Side-chain swaps in a nanobody against a sulfurtransferase

The target is a rhodanese-related sulfurtransferase from Campylobacterales: MNAYPTKDLFREKRKLPIIDIRTEQEWIQTGILEKSHTITFFDEMGNYNIESFLAELHGIIGKGKDNEFMLICRTGSRTGQIANYLAQSGYKPINLAGGIHYVLAQKSYEIVPYKK

The starting binder is a nanobody, numbered sequentially along its chain: QVQLVESGGGLVQAGGSLRLSCAASGSITIIFFMGWYRQAPGKQREVVATSNDDGDTYYADSVKGRFTISRDNDKNTVDLQMNNLKPEDTADYYCRALIPSPVRIFDEYWGQGTQVTVSS

Co-folded model of the target and the binder:
Amino acid sequence: MNAYPTKDLFREKRKLPIIDIRTEQEWIQTGILEKSHTITFFDEMGNYNIESFLAELHGIIGKGKDNEFMLICRTGSRTGQIANYLAQSGYKPINLAGGIHYVLAQKSYEIVPYKK
Amino acid sequence: QVQLVESGGGLVQAGGSLRLSCAASGSITIIFFMGWYRQAPGKQREVVATSNDDGDTYYADSVKGRFTISRDNDKNTVDLQMNNLKPEDTADYYCRALIPSPVRIFDEYWGQGTQVTVSS
Repeated sequence: MNAYPTKDLFREKRKLPIIDIRTEQEWIQTGILEKSHTITFFDEMGNYNIESFLAELHGIIGKGKDNEFMLICRTGSRTGQIANYLAQSGYKPINLAGGIHYVLAQKSYEIVPYKK
Repeated sequence: QVQLVESGGGLVQAGGSLRLSCAASGSITIIFFMGWYRQAPGKQREVVATSNDDGDTYYADSVKGRFTISRDNDKNTVDLQMNNLKPEDTADYYCRALIPSPVRIFDEYWGQGTQVTVSS
């Protein structure tokens, strides 16, 4: 499912975890959505490991595939492709279309500094 | 099927410049990542510069300020402008692309490489 990260979406889906799949450098540069979980999918070299990503994801959403969760990246492109893959595997992702750039432009959610 | 073809390699003196180009052809919906990698004899392949489909770029520390990656999504090309070349930049340079796939998240494609030699 794709959805723009509007104030209304965040209010409606306030209980769902938000997974920020960007790199640490990106988190430092922009900050992150308040209470979001930072789990890098693509490293800066363009490499990824789906098993490692899923292990971290399960630490947040549990072992089953029935719980919804939100995915965010810079513009929604990376998370759009990842969400499509996860949905075909039975997960329930919500891709935040437009990414953190949309959130920053619309001021639709609290952005906080990234702390290691 | 997708094919990547590199061009622009050659012999250049230290301090000189080269521009590498990589063109992707075939059945392409969208190219998610394009990047340049290099491998010197007896060494592991390393990333040089990458560009994703929303315009973010990455540069290895060893090339920052000297190399510039640029991407043309309409032509499915990625170029690497290499300035102030040093002998340690001598390597085979490879283009890589990631294209969406329903089976593997992305299909990965590599070019055959182009040789860059920087003489001192």

On the target, the site includes a loop from F41 to Y48, a polar stretch from R74 to R78, and a helical face bearing Q81 and Y85. The binder's CDR3 meets the aromatic residues, its CDR2 aspartates face the polar stretch, and F32 in CDR1 lies between them. Every structure and binding outcome here is a computed prediction, not a measurement.

In the first trial, T50V+L98F is annotated as affinity-lowering in the prediction. Binder position 50, in CDR2, has no stable contact either way. In CDR3, L98 only grazes target F42 and G46, whereas phenylalanine rests against both and Y48. The added packing leaves the decline unexplained, and the starting design remains the running best.

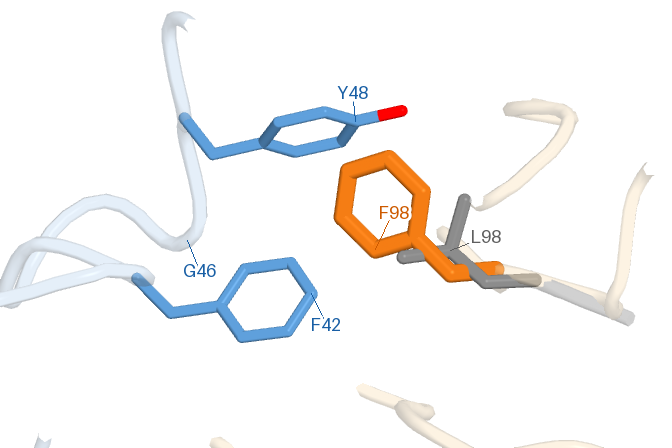
L98F beside target F42, G46 and Y48, with the old side chain gray, the new one orange and target residues blue. Here and below, any dashes link polar atoms that lie close in one sampled model; only those that persist from model to model count as bonds in the text.

The P100K+F106K variant is predicted to bind the target worse. Within CDR3, position 100 trades target Q81 for Y85, Q88 and S89, while position 106 loses its hold on target F42, Y48 and Q81. The binder adopts a different pose, perhaps because a charged lysine suits that aromatic patch poorly.

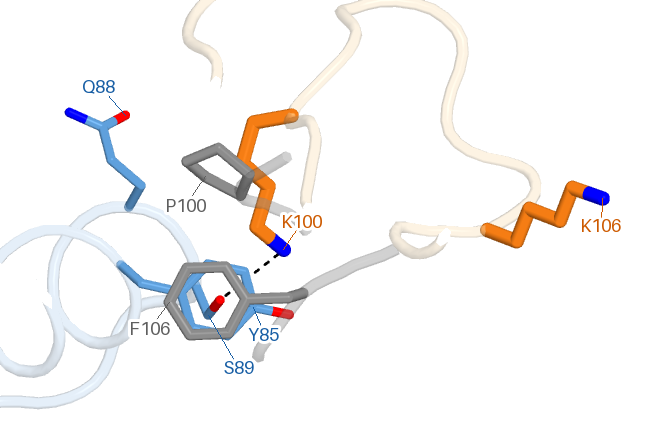
P100K+F106K with target Y85, Q88 and S89, the old binder overlaid on the new pose.

If D54E+P100T were made, predicted binding would be about the same. In CDR2, D54 hydrogen-bonds to target T75; the longer glutamate keeps that bond, contacts R74 and S77, and forms a salt bridge with R78. Threonine, like proline, sits against target Q81. The extra contacts bring no net gain, so neither swap is kept.

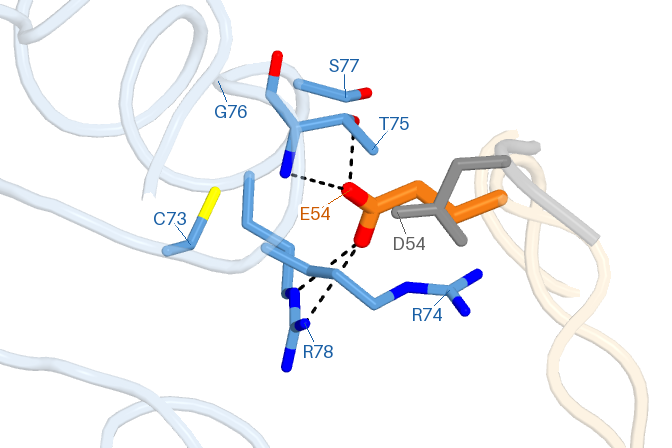
D54E beside target R74, T75, S77 and R78.

For the S101R+F106L variant, the computed affinity declines. CDR3 position 101 goes from brushing target Q81 to making a backbone hydrogen bond with it. Leucine at 106 keeps target F42 and Y48 but gives up Q81. Either swap could be responsible.

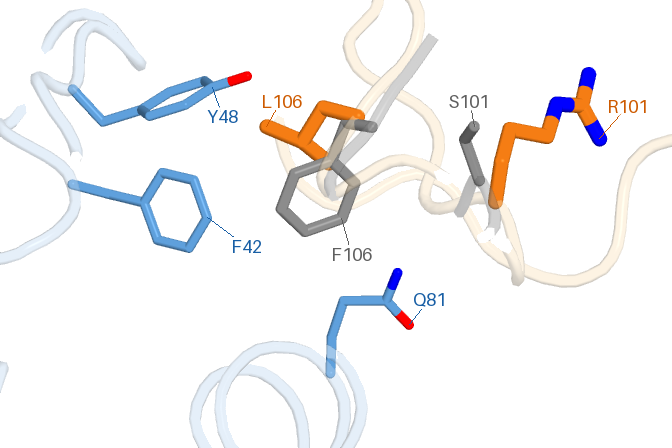
S101R+F106L near target F42, Y48 and Q81.

D56S+I105W is worth a look, because it scarcely moves predicted binding. Serine in CDR2 replaces a salt bridge to target R74 with a hydrogen bond, and removes a negative charge near target E26. Tryptophan in CDR3 keeps target F41, I50 and Y85, exchanges Y48 for L86, and shifts a backbone hydrogen bond from Q81 to Y85. These trades may cancel, and the running best stands.

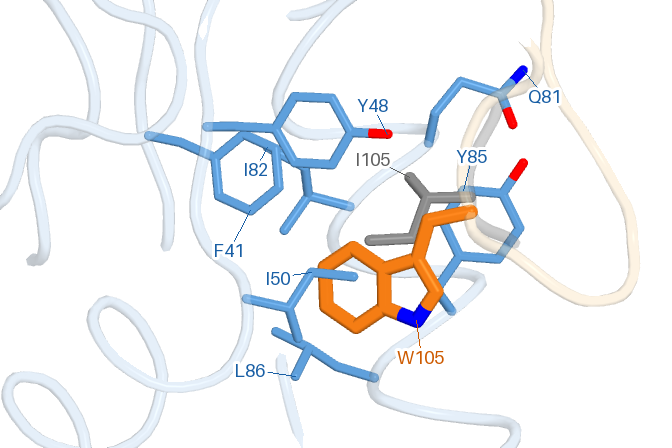
I105W among target F41, Y48, I50, Y85 and L86.

Variant F32L+F33Y, which alters CDR1, is predicted to be affinity-enhancing. Leucine keeps target F42 and R78 and trades S77 for Q81. Where F33 only skims target G46, tyrosine lies against F42, M45 and G46. Binder T50 and Y58 also settle against target M45, and T50 bonds to the E44 backbone, although binder Y37 and R96 each lose a hydrogen bond to this loop. A snugger fit around the loop may explain the gain. Both swaps enter the running best.

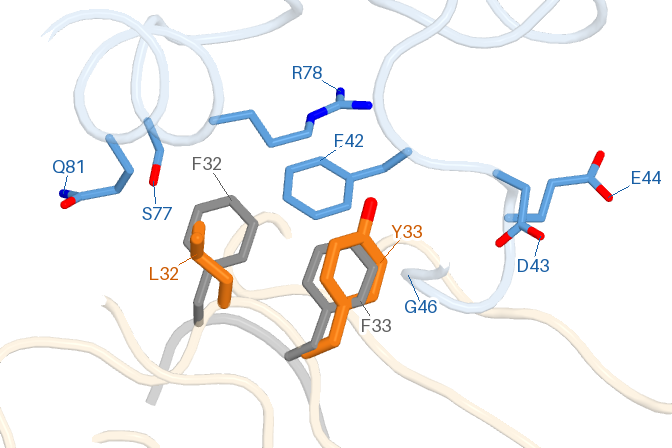
F32L+F33Y with target F42, G46, S77, R78 and Q81.

The L32R+D53I variant probably binds about as well as this new running best. Arginine gives up target F42 and Q81 but hydrogen-bonds to S77, while isoleucine in CDR2 loses the aspartate's bond to that same serine. One polar contact may stand in for the other. Neither swap is retained.

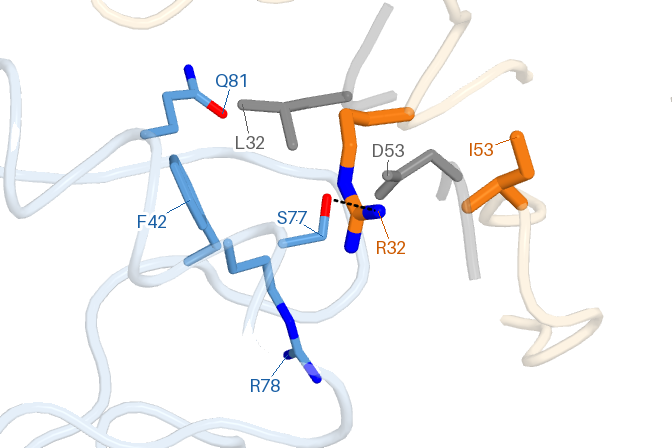
L32R+D53I near target F42, S77, R78 and Q81.

If N52D+F106Y were made, binding would be expected to suffer badly. Beforehand, N52 in CDR2 just reaches target R78, and F106 nestles against target F41, F42, Y48 and Q81. The variant has no reliable pose, so we cannot tell whether the added charge or the added hydroxyl is at fault.

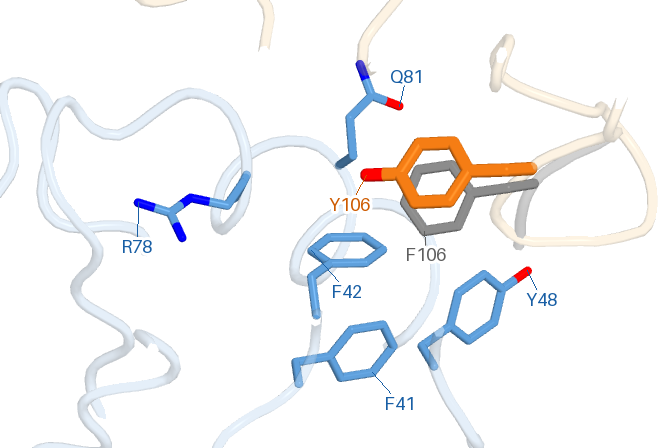
F106Y with target F41, F42, Y48 and Q81.

For Y33S+D56E, the modelled affinity falls sharply. Glutamate keeps the aspartate's salt bridge to target R74 and its unfavorable closeness to E26. Serine, however, loses the ring's contacts with target F42, M45 and G46, and binder T50 lets go of the same loop. The missing ring is the likelier cause.

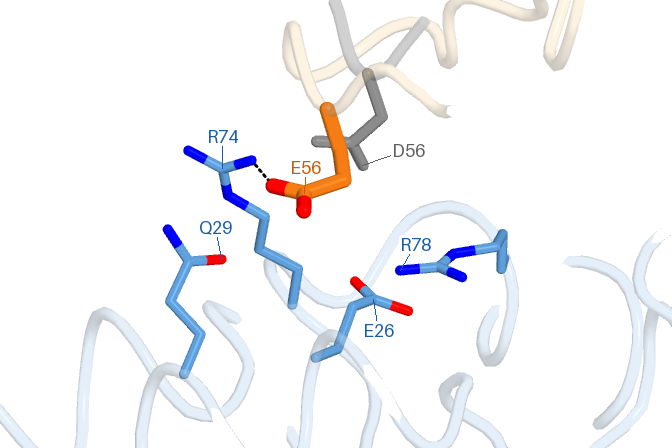
D56E near target E26 and R74.

L32N+Y33S bears examining, since it greatly impairs predicted binding. Asparagine only grazes target S77 and Q81, where leucine packs against F42, R78 and Q81. Serine again makes no lasting contact, and binder T50 again leaves the loop. Two large declines sharing Y33S suggest that position 33 needs bulk, though neither trial isolates it.

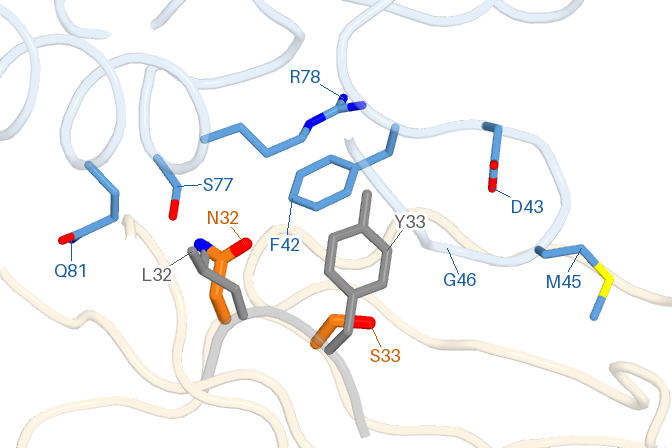
L32N+Y33S with target F42, M45, G46, R78 and Q81.

Variant D54Y+R96H is computed to be strongly affinity-lowering. It replaces two hydrogen-bonding residues: D54, paired with target T75, and R96 in CDR3, paired with the target M45 backbone. Histidine may be too short and tyrosine too bulky, but without a trustworthy pose both ideas are conjecture.

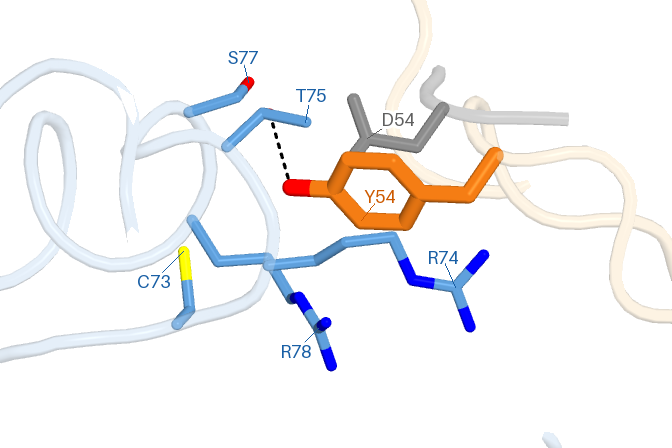
D54Y beside target R74, T75 and R78.

The Y33F+F106M variant is predicted to bind better. The restored phenylalanine covers target F42, M45 and G46 just as tyrosine does. Methionine keeps target F42 and Y48 and releases F41 and Q81, while binder S101 and I105 gain backbone hydrogen bonds to Q81. A flexible side chain may let CDR3 settle, although the earlier leucine touches the same pair in a variant that fares worse. The running best now carries F32L+F106M.

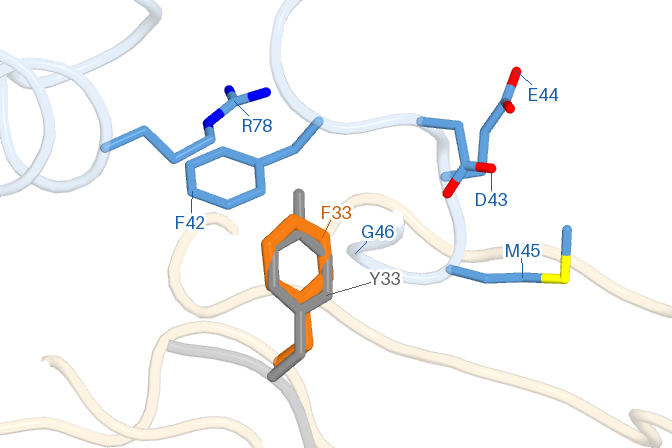
Y33F against target F42, M45 and G46.

If L98I+R104I were made, predicted binding would be severely compromised. Isoleucine at 98 loses leucine's contact with target G46, and position 104 has no persistent contact before or after. The backbone bonds from binder S101 and I105 to target Q81 disappear, which suggests that these β-branched residues, singly or together, reshape CDR3.

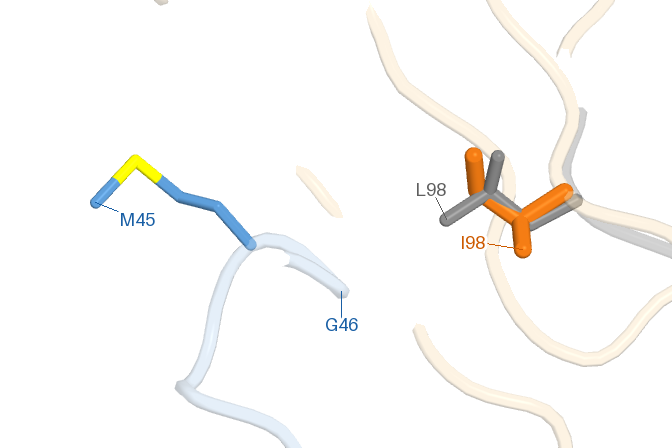
L98I near target M45 and G46.

For F33Y+P102F, the computed affinity holds roughly steady. Either ring at 33 covers target F42, M45 and G46, and either residue at 102, in CDR3, hardly reaches target Q88. The hydroxyl seems to matter little, hinting that the earlier gain owes more to M106. The running best is unchanged.

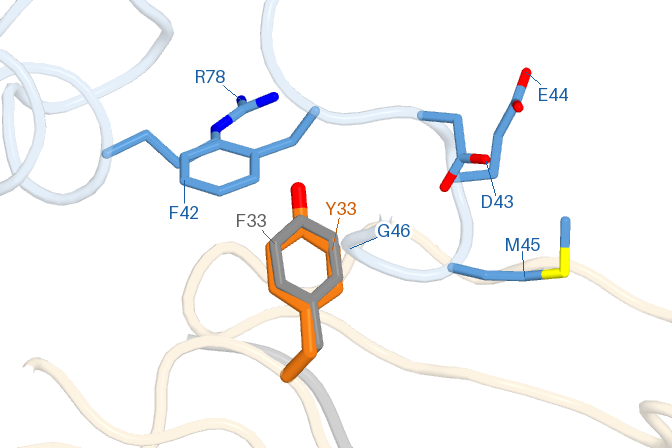
F33Y against target F42, M45 and G46.

D53E+P102F merits a look, as it leaves predicted binding about where it is. Glutamate rests against target S77 without the aspartate's hydrogen bond, and F102 again only brushes target Q88. That bond appears dispensable, but neither swap is carried forward.

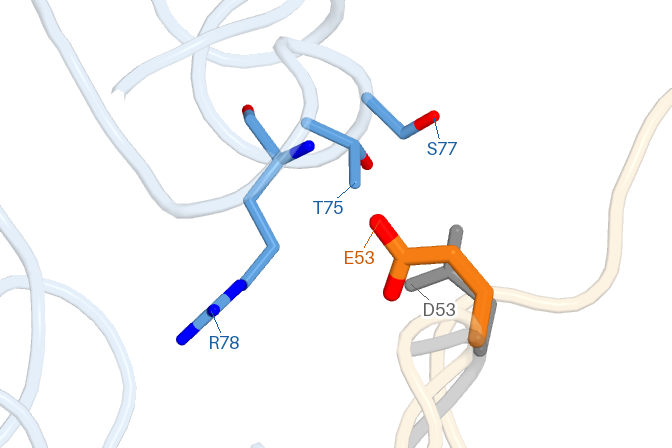
D53E beside target T75, S77 and R78.

Variant N52W+D54Y is annotated as sharply affinity-lowering in the prediction. Tryptophan goes beyond asparagine's glancing contact to press on target F42 and R78. Tyrosine touches target E26, R74 and R78, but loses the aspartate's bond to T75 and reduces its R78 salt bridge to a hydrogen bond. Binder F33 also loses target F42. Two large rings may crowd this edge of the site.

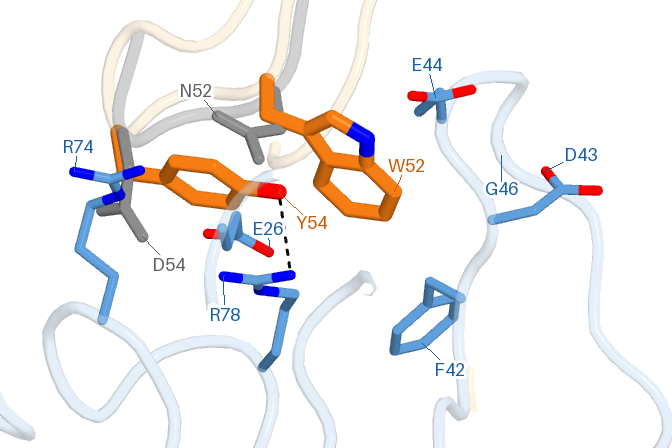
N52W+D54Y among target E26, F42, R74 and R78.

The D54G+P100D variant probably binds far worse. Glycine removes the side chain that engages target R74, T75 and R78, and aspartate puts a charge where proline packs against target Q81. Both swaps could loosen their loops, but no dependable pose emerges to show it.

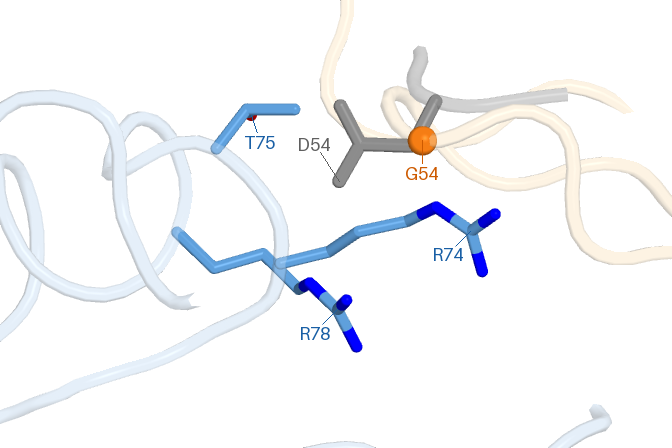
D54G near target R74, T75 and R78.

The best design overall carries F32L+F106M, with position 33 back at phenylalanine: QVQLVESGGGLVQAGGSLRLSCAASGSITIILFMGWYRQAPGKQREVVATSNDDGDTYYADSVKGRFTISRDNDKNTVDLQMNNLKPEDTADYYCRALIPSPVRIMDEYWGQGTQVTVSS

It is predicted to bind far better than the start, with moderate confidence in the modelled interface.

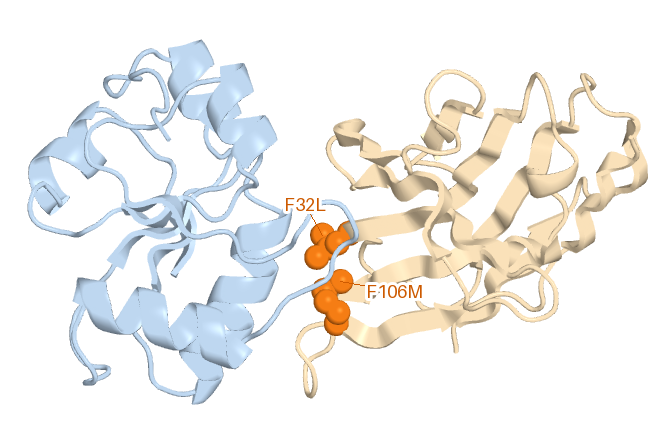
The final complex, with the target pale blue, the binder pale orange and side chains that differ from the start as orange spheres.

What does this target want? Since every trial pairs two swaps, the preferences are inferences. The predictions favor nonpolar cover for the target loop: phenylalanine or tyrosine at binder position 33 over F42, M45 and G46, with binder V47, T50 and Y58 around M45 and binder R96 bonding to its backbone. They favor leucine at 32, and methionine at 106 against target F42 and Y48. A large hydrophobic residue at 105, isoleucine or tryptophan, suits target F41, I50 and Y85, and the best design's CDR3 backbone bonds to target Q81.

At the polar stretch, the predictions favor an acid at binder position 54, facing target R74, T75 and R78, while 53, 56 and 102 look more tolerant. They disfavor variants with serine at 33, tyrosine or glycine at 54, a charge at 100, lysine, leucine or tyrosine at 106, or replacements for L98, and they do not reward extra contacts alone.